Refining a nanobody against a Flavobacteriales thymidine kinase

Our target is thymidine kinase from an unclassified member of the Flavobacteriales.

Target sequence: MLGRIEVITGCMFSGKSTELLRRLHDVDNKFILLKPMLDIRYSLDEVITHSGEKKSAFVVNNVSEIFNKVNNIKIIGIDEAQFFSHSIIEDCLKLKKLGCTVIIAGLNKDYLNEEFKSVYGLIDIADSTTKLYAICNRCKKPASRSHRLSNETSKIFLGHKDSYEPLCKKCYENVK

Starting nanobody, numbered sequentially along the chain: EVQLVESGGGLVQAGGSLRLSCVASGITFRYRMVAWYRQPPGNERDWVATIKDGIIAYADSVKGRFTVSRDNAKNTLYLQMNSLEPEDTATYYCWDSYKDIWGQGTLVTVSS

Modelled complex:
């Protein structure tokens, strides 16, 4: 039986991880939740929950690392997909062919409003895509932009949540 | 298929009140950002109010006069409009963040 791929995307603070967890619990009590190694290495505010009572989370460099586990568990969650290499796209297609439901949360654009290509590649192959919005920190309108408050210029900066704010298009253009 | 259907528009005298409804199908409002927008004749759509995760925000021009509420059992978003002014004349739209979906709109005309 062929599986499916679902993508949850949006700016920071839009609720992507919360929606991911909600869907995993709705589909099955047993699932594999993946998080990228890069996210854990640089996240100062993230607490990784590992519960023997509810679910297990795996920290991986590549999604392919769990291919030997999908005979028994067919529901796969992937958080912070933007931190995986482009190989995630082929890995998710392989999981779908193995009958897996793959639910993916990822940031679609960086603080300069430039694409995370791995997430856009996942959107391109997805059976469904959901875009979430935050509340603009300055005007309270729906927000789709991640504005970086620090002077750091790298594409990936794993700072505290207070290093970013969500902005609508207009407010983002006013501070860019 | 996700659909949003607005209703409750009409003609009202200045100082009057109207209650708009937006009924959703194919989607549950509880988990998503939804908003009200309005488009005055000959103008661009303006934001009116937003609700997400229990947080409600209003445009300055309607604050204190308009109230957003939600009935989860009916999957319906409401906009209660009080102390209406001729400047509130517009087509009012419900918007849901899921696939950027808009309703068809409901016309509100406020006479002086």
């Amino acid at each position: 039986m062929l599986g499916r791929i679902e993508v949850i995307t949006g700016c920071m603070f839009s609720g992507k991880s919360t929606e991911l967890l909600r869907r995993l619990h709705d589909v099955d009590n047993k699932f594999i939740l993946l998080k990228p190694m890069l996210d854990i290495r640089y996240s100062l505010d993230e607490v990784i929950t590992h519960s023997g009572e509810k679910k297990s989370a795996f920290v991986v460099n590549n999604v392919s690392e769990i291919f030997n586990k999908v005979n028994n568990i067919k529901i796969i969650g992937i958080d912070e997909a933007q931190f995986f290499s482009h190989s995630i796209i082929e890995d998710c297609l392989k999981l779908k062919k193995l009958g897996c439901t793959v639910i993916i949360a990822g940031l679609n654009k960086d603080y300069l409003n430039e694409e995370f290509k791995s997430v856009y590649g996942l959107i391109d192959i997805a059976d469904s895509t959901t875009k979430l919005y935050a509340i603009c920190n300055r005007c309270k309108k729906p927000a789709s932009r991640s504005h970086r408050l620090s002077n750091e210029t790298s594409k990936i900066f794993l700072g505290h949540k207070d290093s970013y704010e969500p902005l609508c298009k207009k407010c983002y253009e006013n501070v860019k | 298929e996700v659909q949003l259907v607005e209703s409750g528009g009409g003609l009202v005298q200045a100082g009057g009140s109207l209650r708009l409804s937006c009924v959703a199908s194919g989607i549950t409002f509880r988990y998503r950002m939804v908003a009200w927008y309005r488009q005055p004749p000959g103008n661009e759509r303006d934001w009116v109010a937003t609700i997400k995760d229990g947080i409600i925000a209003y445009a300055d021009s309607v604050k204190g006069r308009f109230t957003v509420s939600r009935d989860n059992a009916k999957n319906t978003l409401y906009l209660q409009m009080n102390s209406l002014e001729p400047e509130d004349t517009a087509t009012y739209y419900c918007w849901d963040s899921y696939k950027d979906i808009w309703g068809q709109g409901t016309l509100v005309t406020v006479s002086s």

Every structure and binding effect we discuss is computed, and none has been measured.

We begin with D100S, in the binder's CDR3. The starting design has no reliably modelled position on the target, so we cannot say what D100, or any other starting residue, touches. The replacement is predicted to be damaging. Serine removes a negative charge and shortens the side chain, but the placement remains uncertain and contacts offer no explanation.

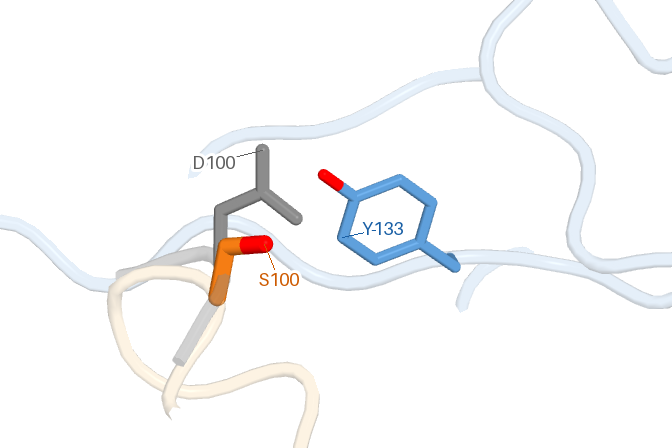
D100S is shown near target Y133, with the old side chain in gray, the new one in orange and target residues in blue. Throughout, dashed lines are the polar contacts of just the one model drawn; the text follows the consensus of the predictions, so the two can differ.

The next candidate, W95Q/Y98H, exchanges two CDR3 aromatics, whose partners are unknown, for smaller, more polar residues. The modelled interface deteriorates. This binder cannot be placed reliably either. Losing broad rings that can cover a surface may be the cost, though we cannot divide it between the two replacements.

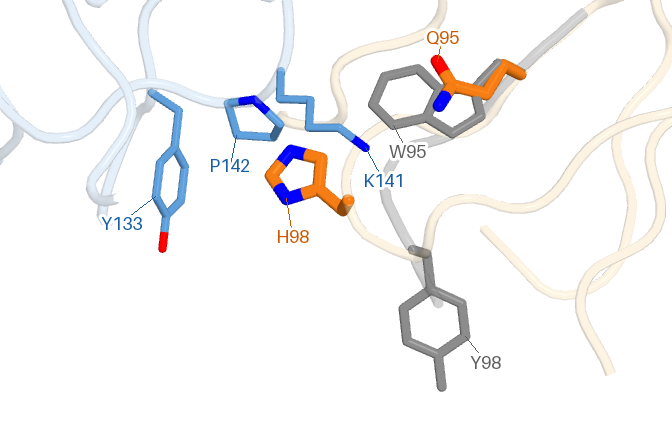
W95Q/Y98H appears with target Y133, K141 and P142, the old binder laid onto the new pose.

With D100L, we give the CDR3 aspartate a hydrophobic substitute of similar size. The candidate is predicted to bind more weakly than the starting design, and the leucine has no contacts we can trust. Since both a polar and a nonpolar substitute lose ground, the aspartate's charge may matter.

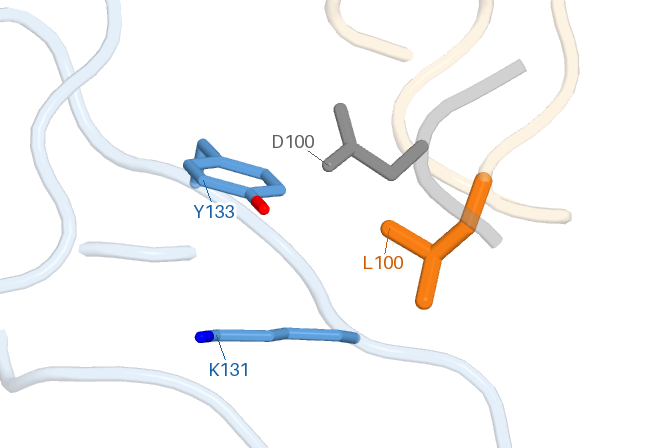
Here we see D100L with target K131 and Y133.

Now consider T50I in CDR2, again at a residue with no assignable partner. It is expected to reduce affinity. Isoleucine keeps threonine's branching but trades its hydroxyl for more hydrocarbon. Without a dependable model of the complex, we cannot tell whether bulk or lost polarity is responsible.

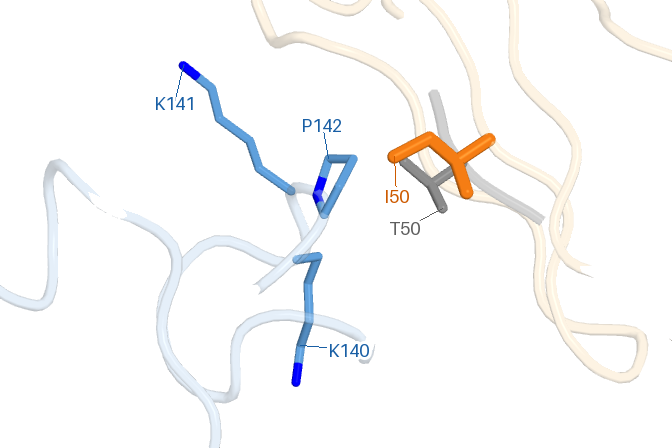
T50I is drawn alongside target K140, K141 and P142.

Y31F/S97R takes the hydroxyl off a CDR1 tyrosine and puts a long, positively charged side chain in place of a CDR3 serine. Neither old residue has known contacts. Together they are predicted to destabilize the complex. The binder's position stays unresolved, and either replacement could be at fault.

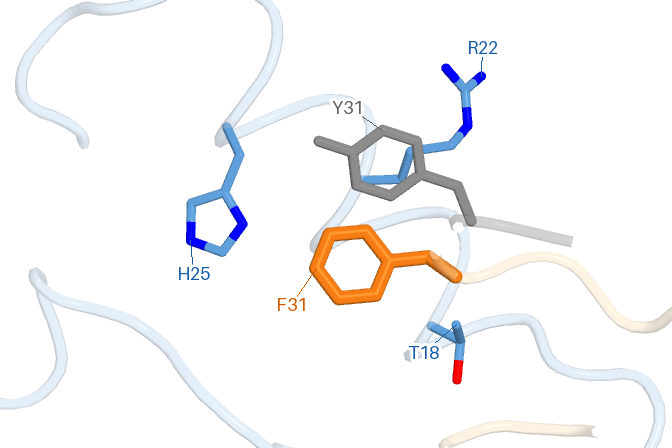
Y31F is shown with target T18, R22 and H25, the old binder superimposed on the new pose.

In Y98S/D100F, CDR3 gives up a ring at one position and gains one two residues along, both at sites with undetermined partners. This exchange is predicted to be damaging, and no trustworthy contacts emerge. The result fits the earlier losses involving Y98 and D100, although it isolates neither.

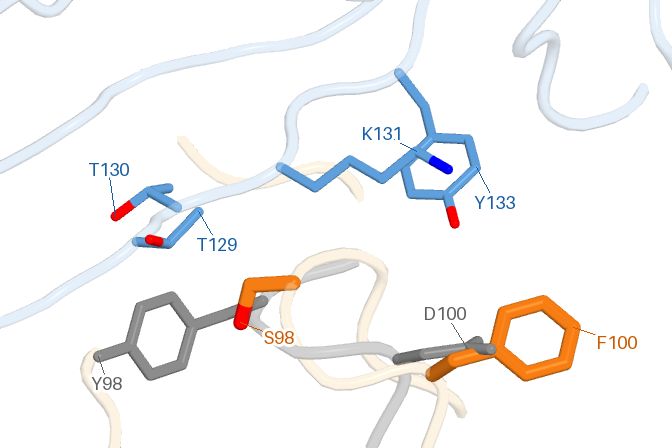
This view shows Y98S/D100F with target T129, T130, K131 and Y133.

Next, Y31S reduces the CDR1 tyrosine, still without an assigned partner, to a small side chain that keeps a hydroxyl. The replacement is predicted to be tolerated, with essentially no change, and we keep the starting design. S31 makes no lasting contact with the target, which suggests that the ring contributes little at this stage.

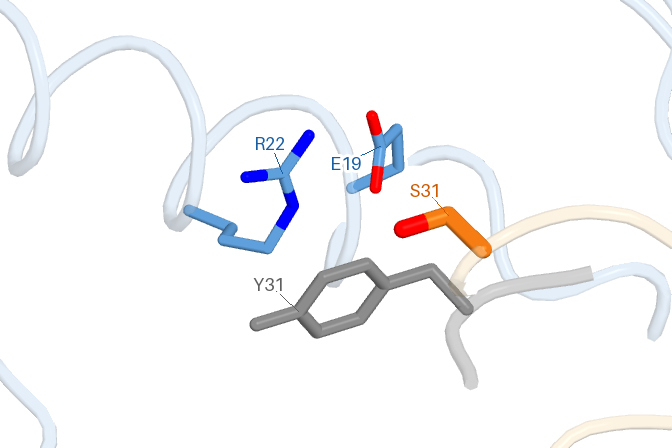
Y31S appears with target E19 and R22.

Y31R/S97N puts a positive charge in CDR1 and an amide in CDR3, replacing two residues whose contacts we still cannot read. This candidate is predicted to bind more weakly. Its placement is too uncertain to show what either new side chain does.

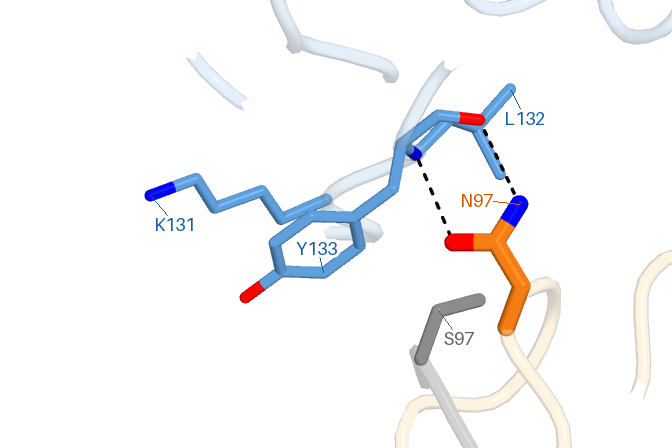
The S97N half of the pair is drawn with target K131, L132 and Y133.

We then take S97N alone, from the same starting serine. The modelled interface deteriorates, again with no credible placement. Asparagine is therefore unfavorable even without the arginine at 31, perhaps because its amide is larger and more demanding of hydrogen-bond partners than serine's hydroxyl.

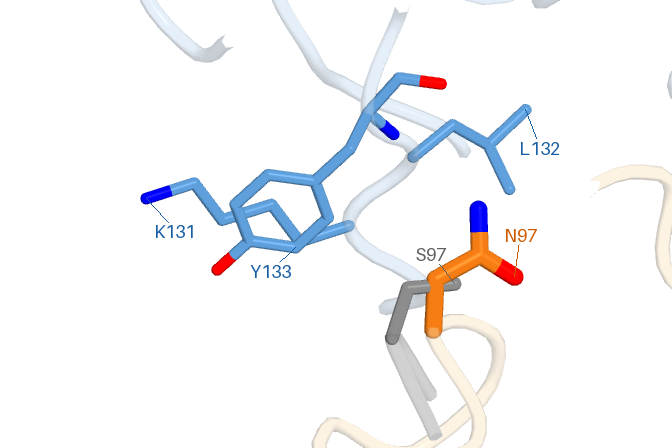
S97N on its own is shown with target K131, L132 and Y133.

S97Y keeps a hydroxyl at this CDR3 position but carries it out on a large ring. It is expected to reduce affinity, and Y97 has no reliable contacts. Taken with asparagine, this hints that the position has limited room.

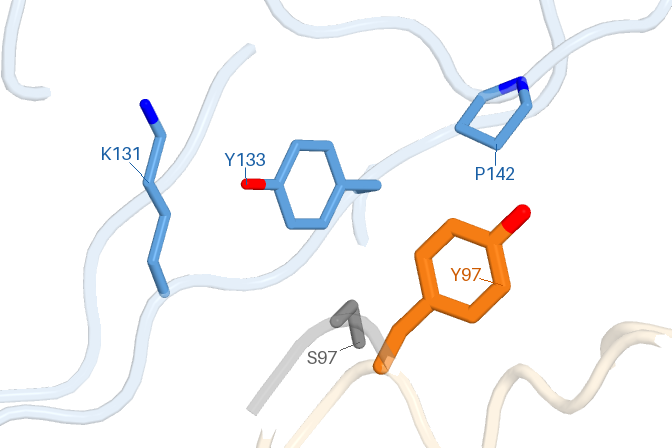
Here S97Y appears with target K131, Y133 and P142.

In CDR2, K52G removes the entire side chain of a lysine whose role is so far unknown. The change is predicted to destabilize the complex, and the binder's position remains in doubt. Glycine gives up reach and charge while loosening the backbone, and any of these could contribute.

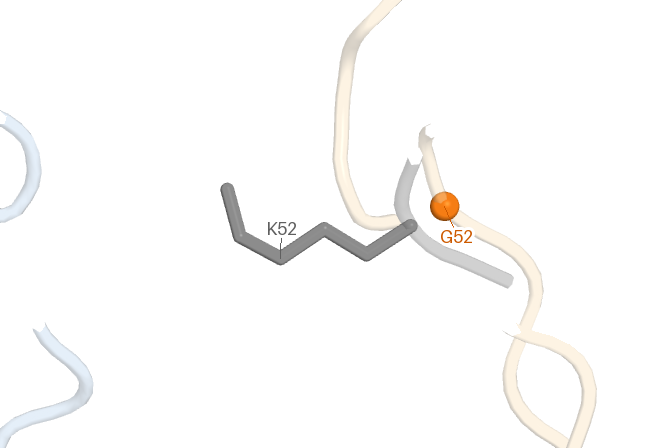
K52G is shown with the old binder laid onto the new pose and no target residue close enough to draw.

W95M replaces the CDR3 tryptophan, also without defined contacts, with a flexible hydrophobic chain. Binding is predicted to be weaker. We get no dependable contacts for methionine, but the result suggests that hydrophobicity alone does not stand in for a wide, rigid ring.

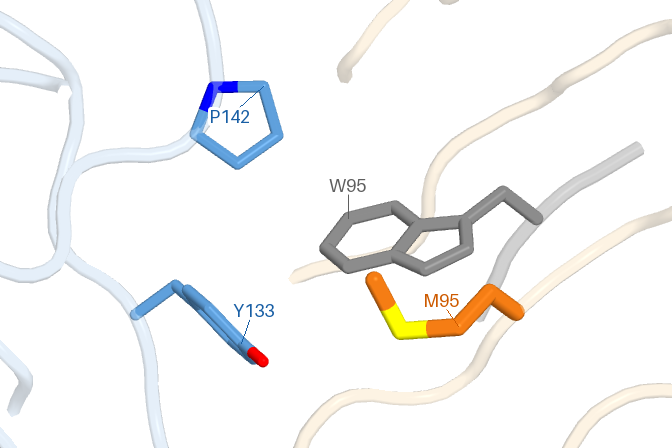
W95M is drawn with target Y133 and P142.

S97T adds a single methyl group to the CDR3 serine, whose partners are unknown. It is predicted to be advantageous, and this candidate becomes the best design so far. The binder now has a credible placement, with T97 resting against Y133 in a target loop. Threonine probably suits the site because it offers that ring a little nonpolar surface while keeping the hydroxyl and staying compact, unlike asparagine, tyrosine or arginine.

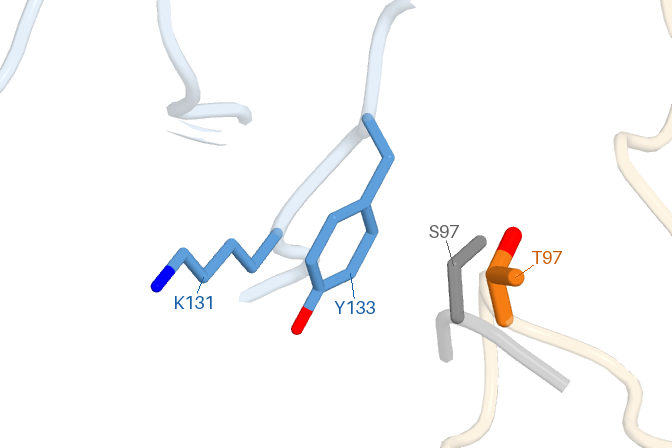
S97T is shown with target K131 and Y133.

Carrying T97 forward, we try Y31H/R32H in CDR1. Y31 lies against R22 on a target helix, while the binder's R32 has no consistent partner. The modelled interface improves greatly, and both histidines join the best design so far. H31 still lies against R22, H32 has no consistent partner either, and the binder's I55 loses its contact with target I135. These contacts do not explain so large a gain. A smaller ring may sit better against R22, or removing the binder's arginine may ease repulsion from a site rich in positive residues, but neither replacement is tested alone.

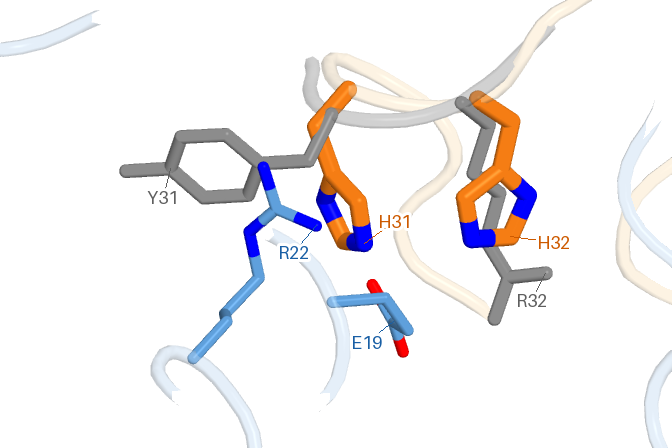
Y31H/R32H appears with target E19 and R22.

On that design, K52Y/Y98K swaps a CDR2 lysine and a CDR3 tyrosine. K52 hydrogen-bonds to the backbone of target S14 and Y133 and touches I135, while Y98 lies against target E19 and L132. The pair is predicted to destabilize the complex severely, so we keep the best design so far. The binder can no longer be placed with confidence. Tyrosine probably cannot reproduce the hydrogen bonds of lysine's flexible, charged tip, and lysine, though it could in principle pair with E19, lacks a flat face to cover L132. Either loss, or both, could account for the result.

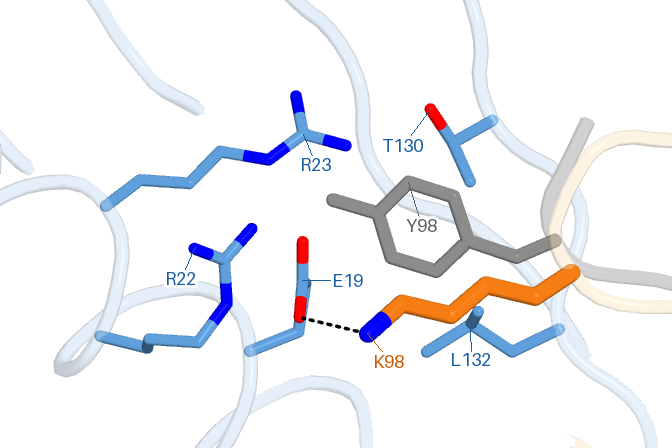
The Y98K half of the pair is drawn with target E19, R22, R23, T130 and L132.

A57Y enlarges a CDR2 alanine that touches target K140. This candidate is predicted to bind more tightly than the best design so far, and we keep it. Y57 retains the contact with K140 and also reaches target I135. The ring likely bridges isoleucine's nonpolar surface and the hydrocarbon stem of the lysine, a span too wide for alanine.

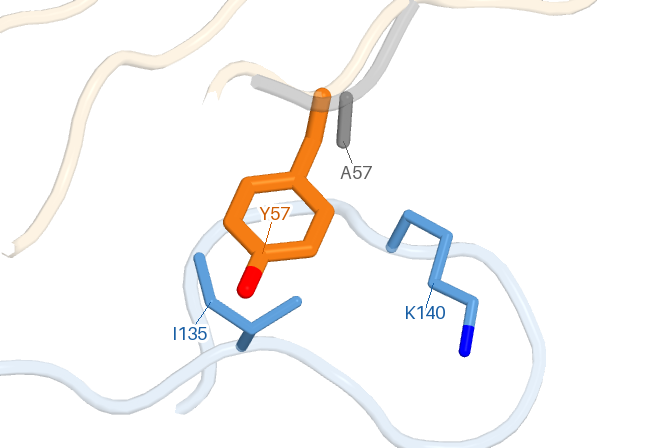
A57Y is shown with target I135 and K140.

The best design overall is thus Y31H/R32H/A57Y/S97T. Its interface is modelled with confidence, and it is predicted to bind far more tightly than the starting nanobody.

Final sequence: EVQLVESGGGLVQAGGSLRLSCVASGITFRHHMVAWYRQPPGNERDWVATIKDGIIYYADSVKGRFTVSRDNAKNTLYLQMNSLEPEDTATYYCWDTYKDIWGQGTLVTVSS

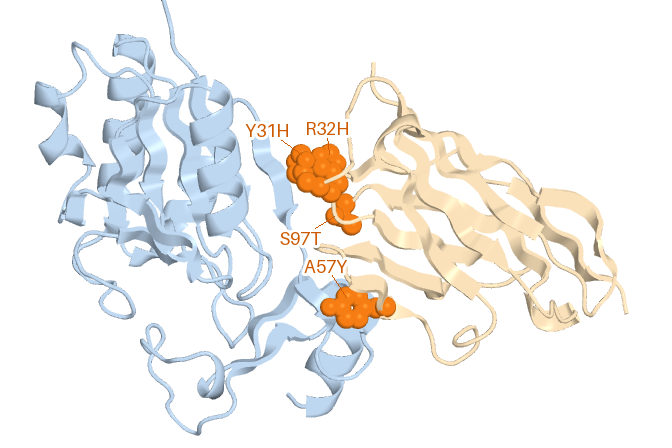
The whole final complex shows the target in pale blue, the binder in pale orange and the side chains that differ from the start as orange spheres.

So what does this target want? The predictions favor a binder that gathers side chains around target Y133 and P142. The binder's M33 and W95 cover both, T97 adds to the cover on Y133, and framework W47 lies against target K140, K141 and P142. Position 95 appears to need its broad ring, and position 97 a compact, branched side chain with a hydroxyl. M33 and W47 are never varied, so their case rests on contacts alone.

Around that center, the models favor lysine at binder position 52 for hydrogen bonds to the target backbone at S14 and Y133, tyrosine at 57 across I135 and K140, and tyrosine at 98 against E19, T130 and L132. They favor histidines at 31 and 32 as a pair, with H31 against the target's R22.

The predictions argue against asparagine or tyrosine at 97, methionine at 95 and glycine at 52, and against giving up Y98, although that evidence comes only from paired replacements. They also favor leaving T50 and D100 in place: neither has a steady contact in the final model, yet every candidate that changes them is predicted to bind more weakly.